Designing a minibinder against Spt5

The binder covers a surface of transcription elongation factor Spt5, from Methanosarcinaceae, made of an exposed strand edge and the helices and loops beside it. The binder has 63 residues and pairs its second strand with that edge, while its first helix lies against neighboring, largely nonpolar side chains.

Target sequence: MFEEENNDDVNIFIVKTTVNQEKSVAKSMALVAKKEHLDVRAVLAPEELKGYVFVETPRSAVVDSLIQAVPHAKSMLKSPTKLSEIEHFLKPKPISVGITEGSIIEITSGPFKGEKAKVKRIGAGQHDEITVELFDAVVPIPITIRGDTVRVLKKEED

Starting binder sequence: RKRRPSKLLIKLLEILKNSDRPIDKRLYKELKKAIEEFEPDDPYIEFEDANGNTFFLPPEEVN

Computed backbone of the complex, before any changes:
């Protein structure tokens, strides 16, 4: 135990989980680590990768203990990863660049795919969502959709 | 002996601080506040970023 440095790199281990249990597994791991005083520096359940969680810890034995104690934690992959290899999950996605209120967009997925709409509001709380109003709707009902499900047709207005 | 702060936490804070997205600026302030208000018996901080990633973080010794 010393400040020695670069050789004391904290590894990020990959744990396979039951699909759709990733957040539950991560929460349980955090609870077990707190209760058992295990040296867990972080647990990450990435949105883009189903069936896996990441555990930051200096020792693989810590991960072994977590797997034994946490339902739906299946196994640890043989090779740890590094922060540089997973940080892309954390980076801002360039989905809303150029989308402003009044932008004209085409919806690219979901039940309204192919429809044109005008952006009425950007940013719905904690998510990257936009509120749009369909041009051809019989009733002008605003709908809220994800910003990554549109394509900008006209950027400059106002 | 103090534990080293999580590298994931440090990177997350850096990304949020440097982001141009208004949601990330708000999330940065919220995460910093949760760290500052953390008490020794509290459970790990549960944090969800704008990408939908869920973190559980022990904020000990961030400073």
């Amino acid at each position: 135990m010393f400040e020695e440095e670069n050789n004391d790199d904290v590894n990020i281990f990959i744990v396979k989980t039951t699909v759709n249990q990733e957040k539950s597994v991560a929460k349980s791991m955090a609870l077990v680590a707190k209760k058992e005083h295990l040296d867990v520096r972080a647990v990450l359940a990435p949105e883009e990768l189903k069936g896996y969680v990441f555990v930051e810890t200096p020792r693989s034995a810590v991960v072994d203990s977590l797997i034994q104690a946490v339902p739906h934690a299946k196994s640890m992959l043989k090779s740890p990863t590094k922060l540089s290899e997973i940080e892309h999950f954390l980076k801002p996605k360039p989905i809303s660049v150029g989308i402003t209120e009044g932008s004209i967009i085409e919806i690219t997925s979901g039940p309204f795919k192919g429809e044109k709409a005008k952006v009425k509001r950007i940013g719905a709380g904690q998510h990257d969502e936009i509120t749009v109003e369909l041009f051809d709707a019989v009733v002008p009902i605003p709908i809220t959709i994800r910003g990554d499900t549109v394509r900008v047709l006209k950027k400059e207005e106002d | 002996r103090k534990r080293r702060p999580s590298k994931l936490l440090i990177k997350l804070l850096e990304i949020l601080k440097n982001s141009d997205r208004p949601i990330d600026k708000r999330l940065y302030k919220e995460l910093k506040k949760a760290i500052e208000e953390f008490e020794p018996d509290d459970p790990y901080i549960e944090f969800e970023d704008a990408n939908g990633n869920t973190f559980f973080l022990p904020p000990e010794e961030v400073n």

All structures here are modeled, and their effects on binding are estimates that no experiment has tested. Each variant is made from the running best, initially the starting design, and compared with it. Mutations always refer to the binder.

1. What does L8→Y + R21→V do? Prediction: The variant ranks far worse. In the binder's first helix, L8 rests against target A42, L44 and L83, and its backbone hydrogen-bonds to target E56. Tyrosine reaches target I12, I86 and L90 but gives up A42 and that bond, while valine in the loop loses arginine's contact with target P92. The larger ring may displace the helix, though either mutation could be responsible.

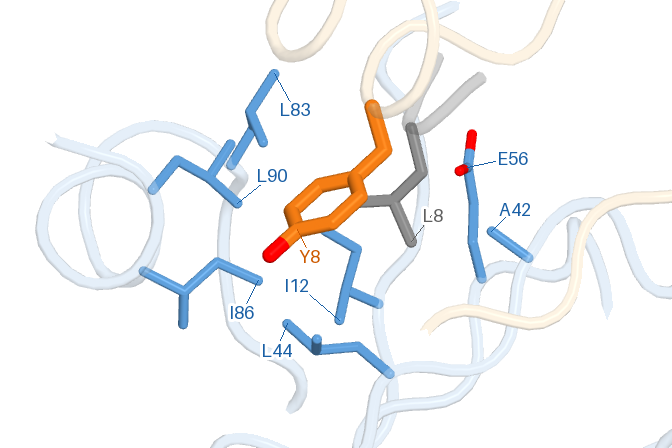
L8→Y among target I12, A42, L44, E56 and L90, with the old side chain gray, the new one orange and target residues blue. Each close-up shows one of several predicted models, with close polar atoms joined by dashes; some don't hold up in repeat predictions, and the text doesn't count them.

2. How does K11→T fare? Prediction: Predicted binding is about the same. Binder K11, in the first helix, touches target L83 and forms a salt bridge with target E87. The shorter threonine keeps only a contact with E87, and binder L8 also parts from L83. The salt bridge therefore seems to add little.

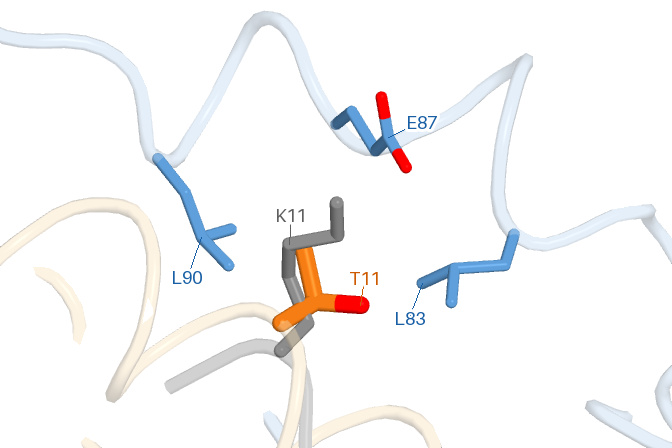
K11→T beside target L83, E87 and L90.

3. What follows from R4→K + F56→Y? Prediction: The rank is essentially unchanged. Loop position 4 trades a backbone hydrogen bond to target R41 for a salt bridge with target D8. On the second strand, tyrosine sits as phenylalanine does, against target A26, K27 and A30, with its backbone paired to target V43. Either ring appears to suit this helix face.

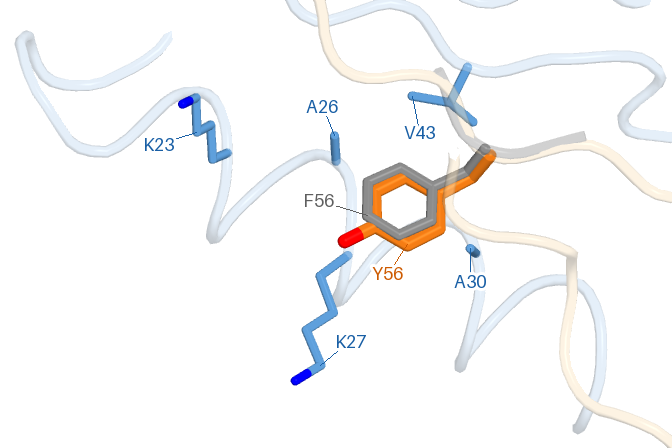
F56→Y with target A26, K27, A30 and V43.

4. How does S6→I + I23→E compare? Prediction: It ranks about level with the running best. Isoleucine at loop position 6 stays against target R41 but cannot make serine's hydrogen bonds to that residue's backbone and to target E56. Glutamate in the second helix loses contact with target Q126. New hydrogen bonds from binder P5 and K7 to target R41 and V10, respectively, may compensate.

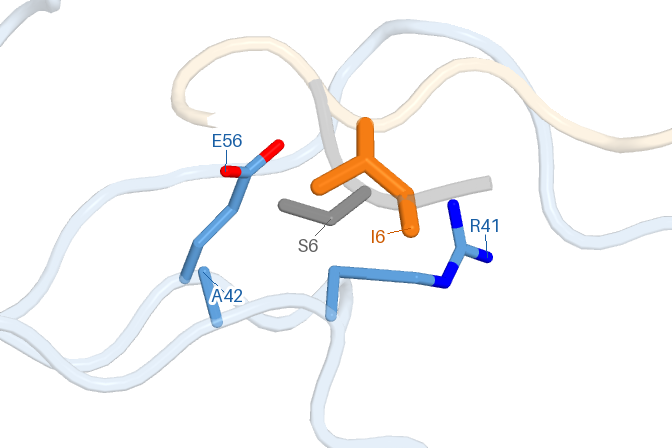
S6→I near target R41, A42 and E56.

5. What is the effect of R3→F + L57→F + P58→L? Prediction: This variant is predicted to bind more tightly and becomes the running best. Binder P58, just past the second strand, touches only target R41. Leucine reaches target A30, A33, K34 and V40 and forms a backbone hydrogen bond with R41, plausibly using the amide hydrogen that proline lacks. Binder F57 keeps the contact with target A42, and F3 makes no lasting contact. Position 58 is the likeliest contributor, although it is not tested alone.

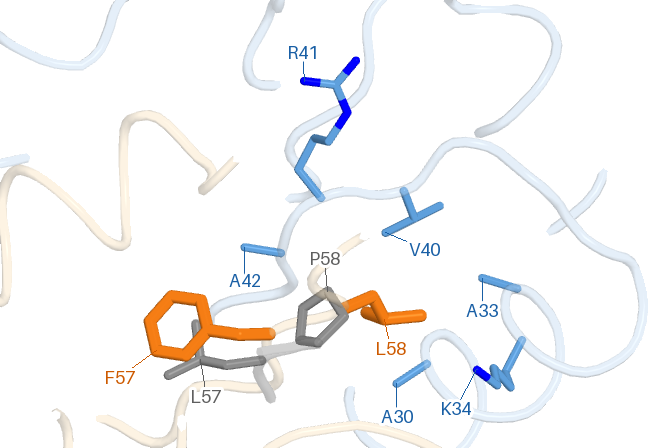
P58→L and L57→F with target A30, K34, V40, R41 and A42.

6. Where does Y44→F + N53→Y rank? Prediction: It ranks worse. On the first strand, either ring at position 44 touches target K27, A30 and L31. On the second, N53 hydrogen-bonds to the backbone of target E47 and F89, whereas tyrosine bonds to target E48 and K93. Binder N51 also loses its bond to F89, suggesting that compact asparagine fits these backbone groups better.

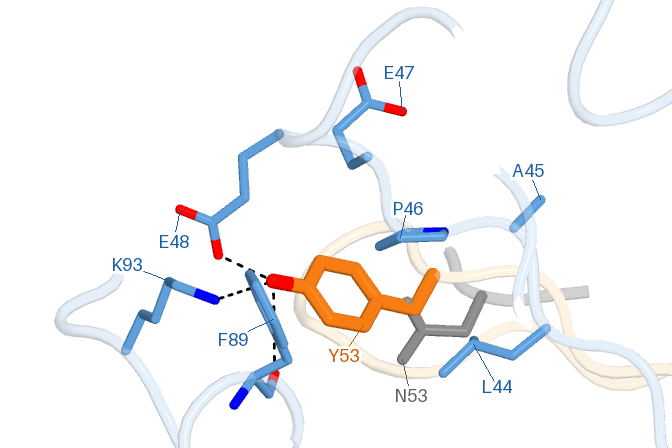
N53→Y among target P46, E47, E48, F89 and K93.

7. What happens with P40→Q? Prediction: Predicted binding is stronger, and the mutation is carried forward. Both residues at this loop position make the same backbone hydrogen bond to target K34. Elsewhere, binder K7 gains a bond to the backbone of target V10, and binder S6 loses contact with target R41. Removing proline may relax the loop, but the contacts do not clearly explain the gain.

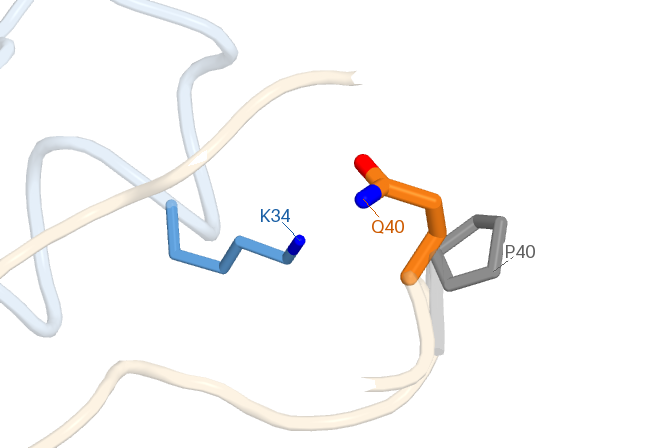
P40→Q beside target K34.

8. What does L58→I do? Prediction: The rank stays about the same. Isoleucine retains target A30 and V40 and the backbone pairing with target R41, while letting go of target A33 and K34. The retained contacts may be the ones that matter, and either aliphatic side chain supplies them.

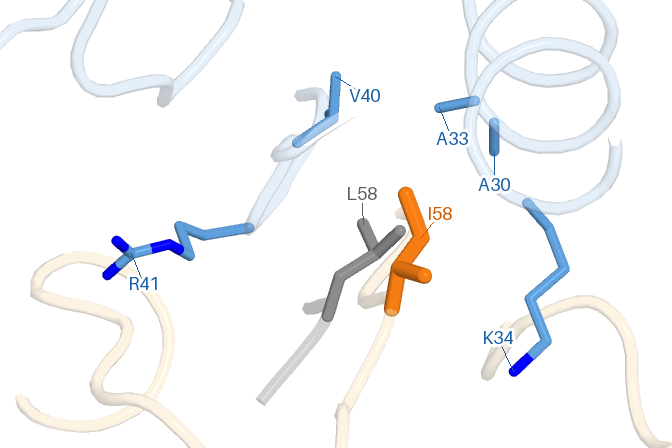
L58→I with target A30, A33, K34, V40 and R41.

9. How does R4→M + S6→I fare? Prediction: It ranks better and takes over as the running best. Binder R4 forms a salt bridge with target D39 but lies close to the positive target R41. Methionine gives up the bridge and touches R41 without that repulsion. Isoleucine exchanges serine's hydrogen bond to target E56 for contact with R41, and binder F3 now pairs its backbone with target M1 and E3. Nonpolar side chains may suit the hydrocarbon stem of R41, but neither mutation is isolated here.

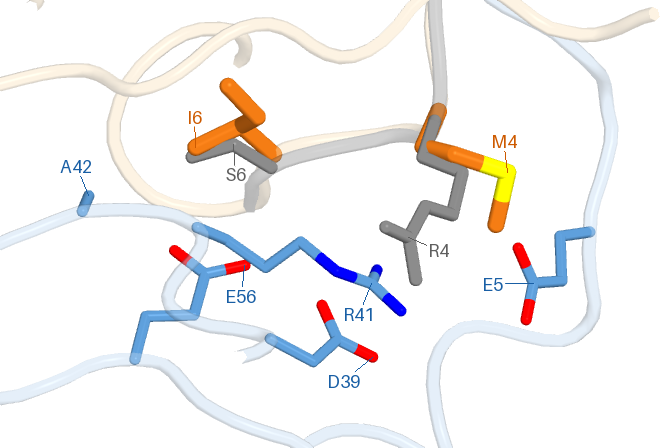
R4→M and S6→I around target D39, R41 and E56.

10. What follows from I6→E + P43→D? Prediction: The variant is predicted to bind far more weakly. Glutamate adds a salt bridge to the existing contact with target R41, but sits near the negative target E56. Aspartate in the loop meets the nonpolar target L31, which proline only grazes. Binder F3 also loses its hold on target M1, F2 and E3. Repulsion and this lost pairing may outweigh the bridge, though each mutation's share is unknown.

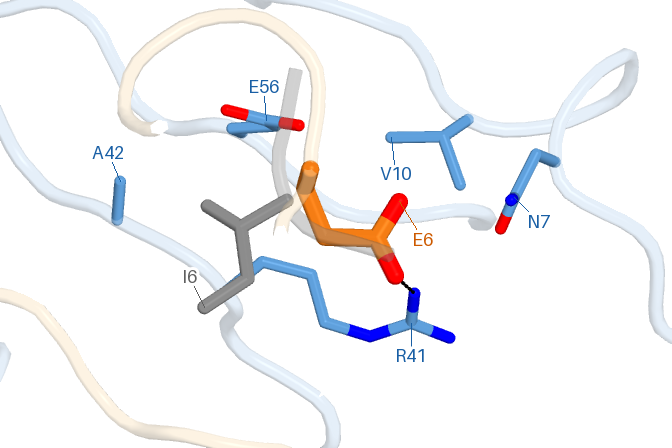
I6→E near target V10, R41 and E56.

11. How does D49→M + F55→A + L58→Y compare? Prediction: It ranks far worse. Binder F55 spans target L44 and L90 from the second strand, whereas alanine reaches only L44. Methionine on the first strand turns a marginal contact with L90 into a closer one. Tyrosine keeps the backbone bond to target R41 but shifts from target K34 toward A42 and V43. Removing the F55 ring probably leaves a hydrophobic gap, although the other mutations may contribute.

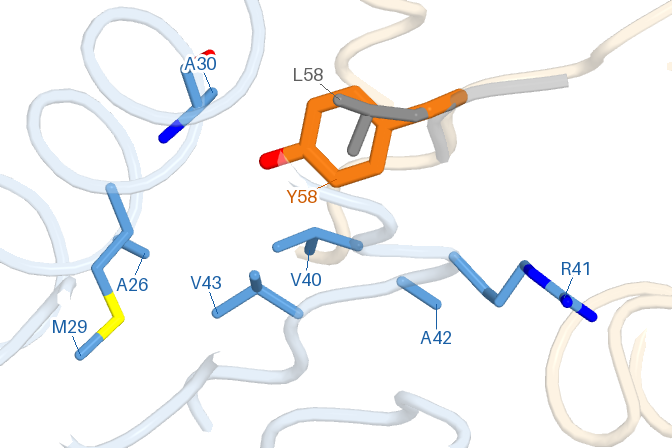
L58→Y with target A30, V40, R41, A42 and V43.

12. What is the effect of F3→R + P5→Y + D20→K? Prediction: Predicted binding is weaker. Arginine loses phenylalanine's contact with target F2 and its backbone pairing with target M1 and E3. Tyrosine keeps the backbone bond to target R41 but lacks proline's contacts with target E3 and E5. Loop position 20 has little or no contact either way, so the cost probably comes from separating the two chains' amino termini.

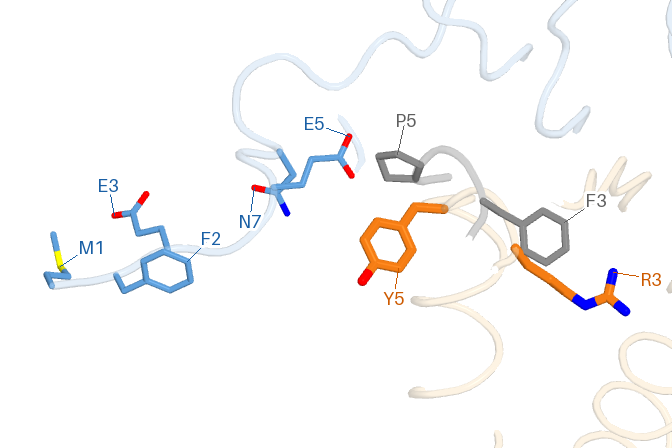
P5→Y and F3→R alongside target M1, F2, E3 and E5.

13. Where does L9→I rank? Prediction: It is about even with the running best. Both isomers touch target F2 from the first helix, and binder I6 and I35 now touch it too. These added contacts bring no evident benefit.

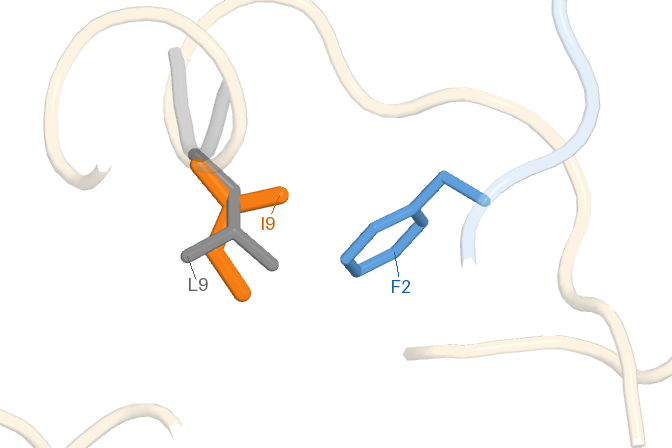
L9→I beside target F2.

14. What happens with K7→I + K11→D + P22→H? Prediction: Predicted binding hardly changes. In the first helix, isoleucine loses lysine's hydrogen bonds to the backbone of target N7 and V10, keeps its own backbone bond to target E56 and adds target L83. Aspartate replaces the salt bridge to target E87 with a like-charge pairing, and position 22 stays clear of the target. The lost bonds may be minor, or offset by new nonpolar contact.

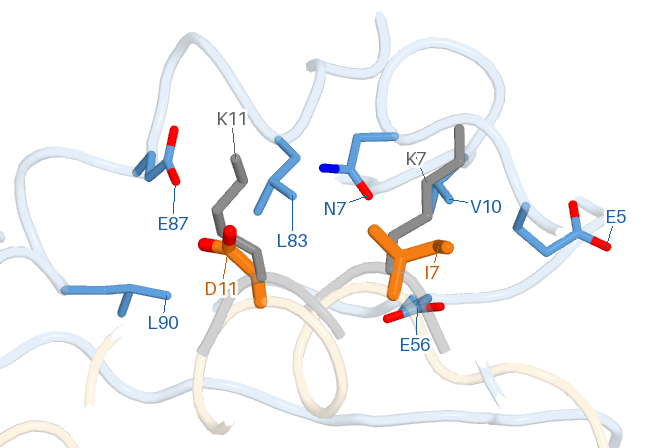
K7→I and K11→D with target N7, V10, E56, L83 and E87.

15. What does K11→H + R21→H do? Prediction: The variant ranks much the same. Binder H11 still touches target L83 and E87, with a hydrogen bond in place of the salt bridge. Position 21 trades contact with target P92 and a bond to the backbone of target K93 for contact with target I95. Both exchanges appear tolerable.

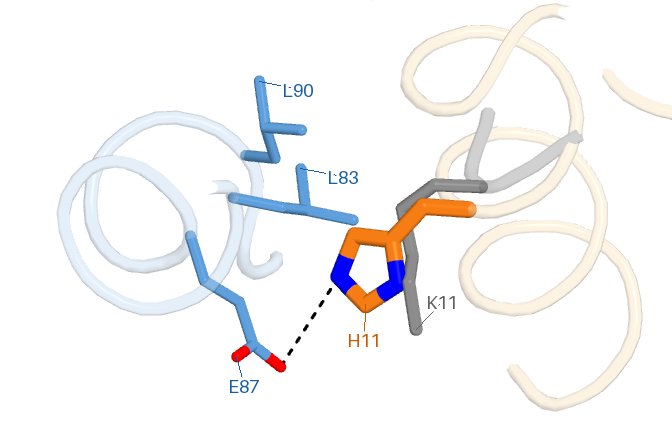
K11→H near target L83, E87 and L90.

16. How does Q40→E + T54→I fare? Prediction: There is no appreciable change in rank. Position 40 keeps its backbone bond to target K34, and strand position 54 still touches target K23 and pairs with target A45. Both seem to act mainly through their backbones. A new salt bridge between binder E46 and target K23 accompanies a few lost contacts near the target's amino terminus.

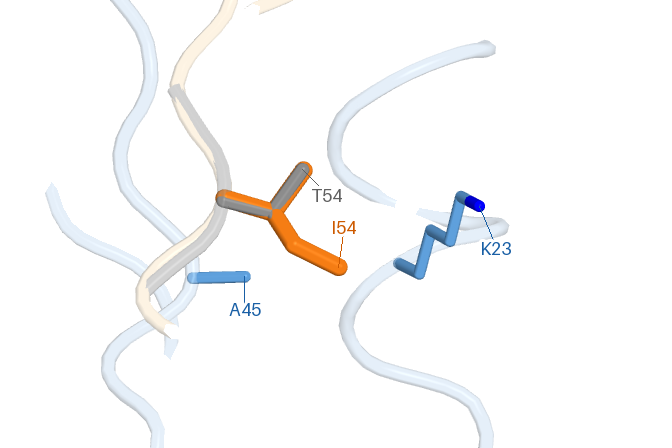
T54→I with target K23 and A45.

17. What follows from K11→L + P43→E + T54→I? Prediction: Predicted binding remains similar. Leucine gives up the salt bridge but stays against target L83 and E87 and adds target L90. Glutamate touches target L31 more closely than proline does, and isoleucine preserves threonine's contacts with target K23 and A45. Extra nonpolar contact along the first helix may balance hydrogen bonds lost by binder F3 and K7.

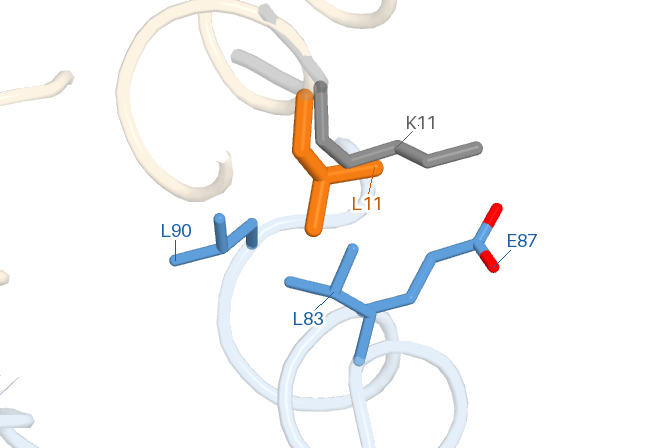
K11→L beside target L83, E87 and L90.

The best design overall is variant 9, which carries R3→F + R4→M + S6→I + P40→Q + L57→F + P58→L. It ranks far better than the start, and its interface is predicted with confidence.

Final binder sequence: RKFMPIKLLIKLLEILKNSDRPIDKRLYKELKKAIEEFEQDDPYIEFEDANGNTFFFLPEEVN

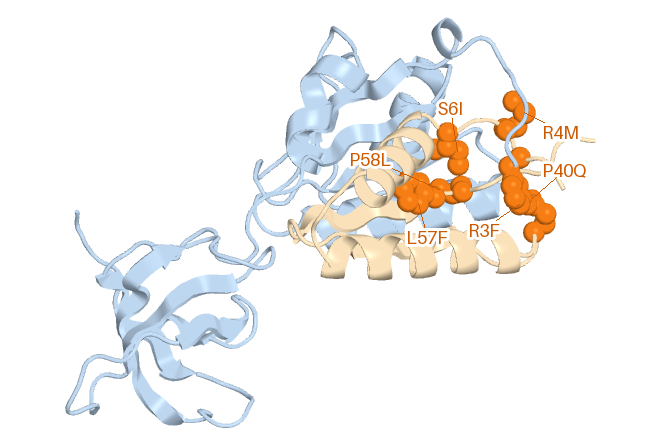
The final complex, with the target pale blue, the binder pale orange and side chains that differ from the start as orange spheres.

Against this target, the predictions favor a binder whose backbone pairs with target A45, V43 and R41 through positions 54, 56 and 58. Around that pairing, they favor phenylalanine at 55 across target L44 and L90, an aromatic ring at 56 against the target helix, and leucine or isoleucine at 58. Binder asparagines 51 and 53 bond to exposed target backbone, and leucine 8 seats the first helix on target A42 and L44.

The predictions also favor nonpolar side chains at binder positions 4 and 6 beside target R41, phenylalanine 3 and proline 5 along the target's amino terminus, and glutamine over proline at 40, where glutamate also appears acceptable. Binder position 11 tolerates varied chemistry. They disfavor tyrosine at 8 or 53, alanine at 55, glutamate at 6 near target E56, and replacing binder F3 and P5 with arginine and tyrosine, although each of these cautions rests on a variant with several mutations.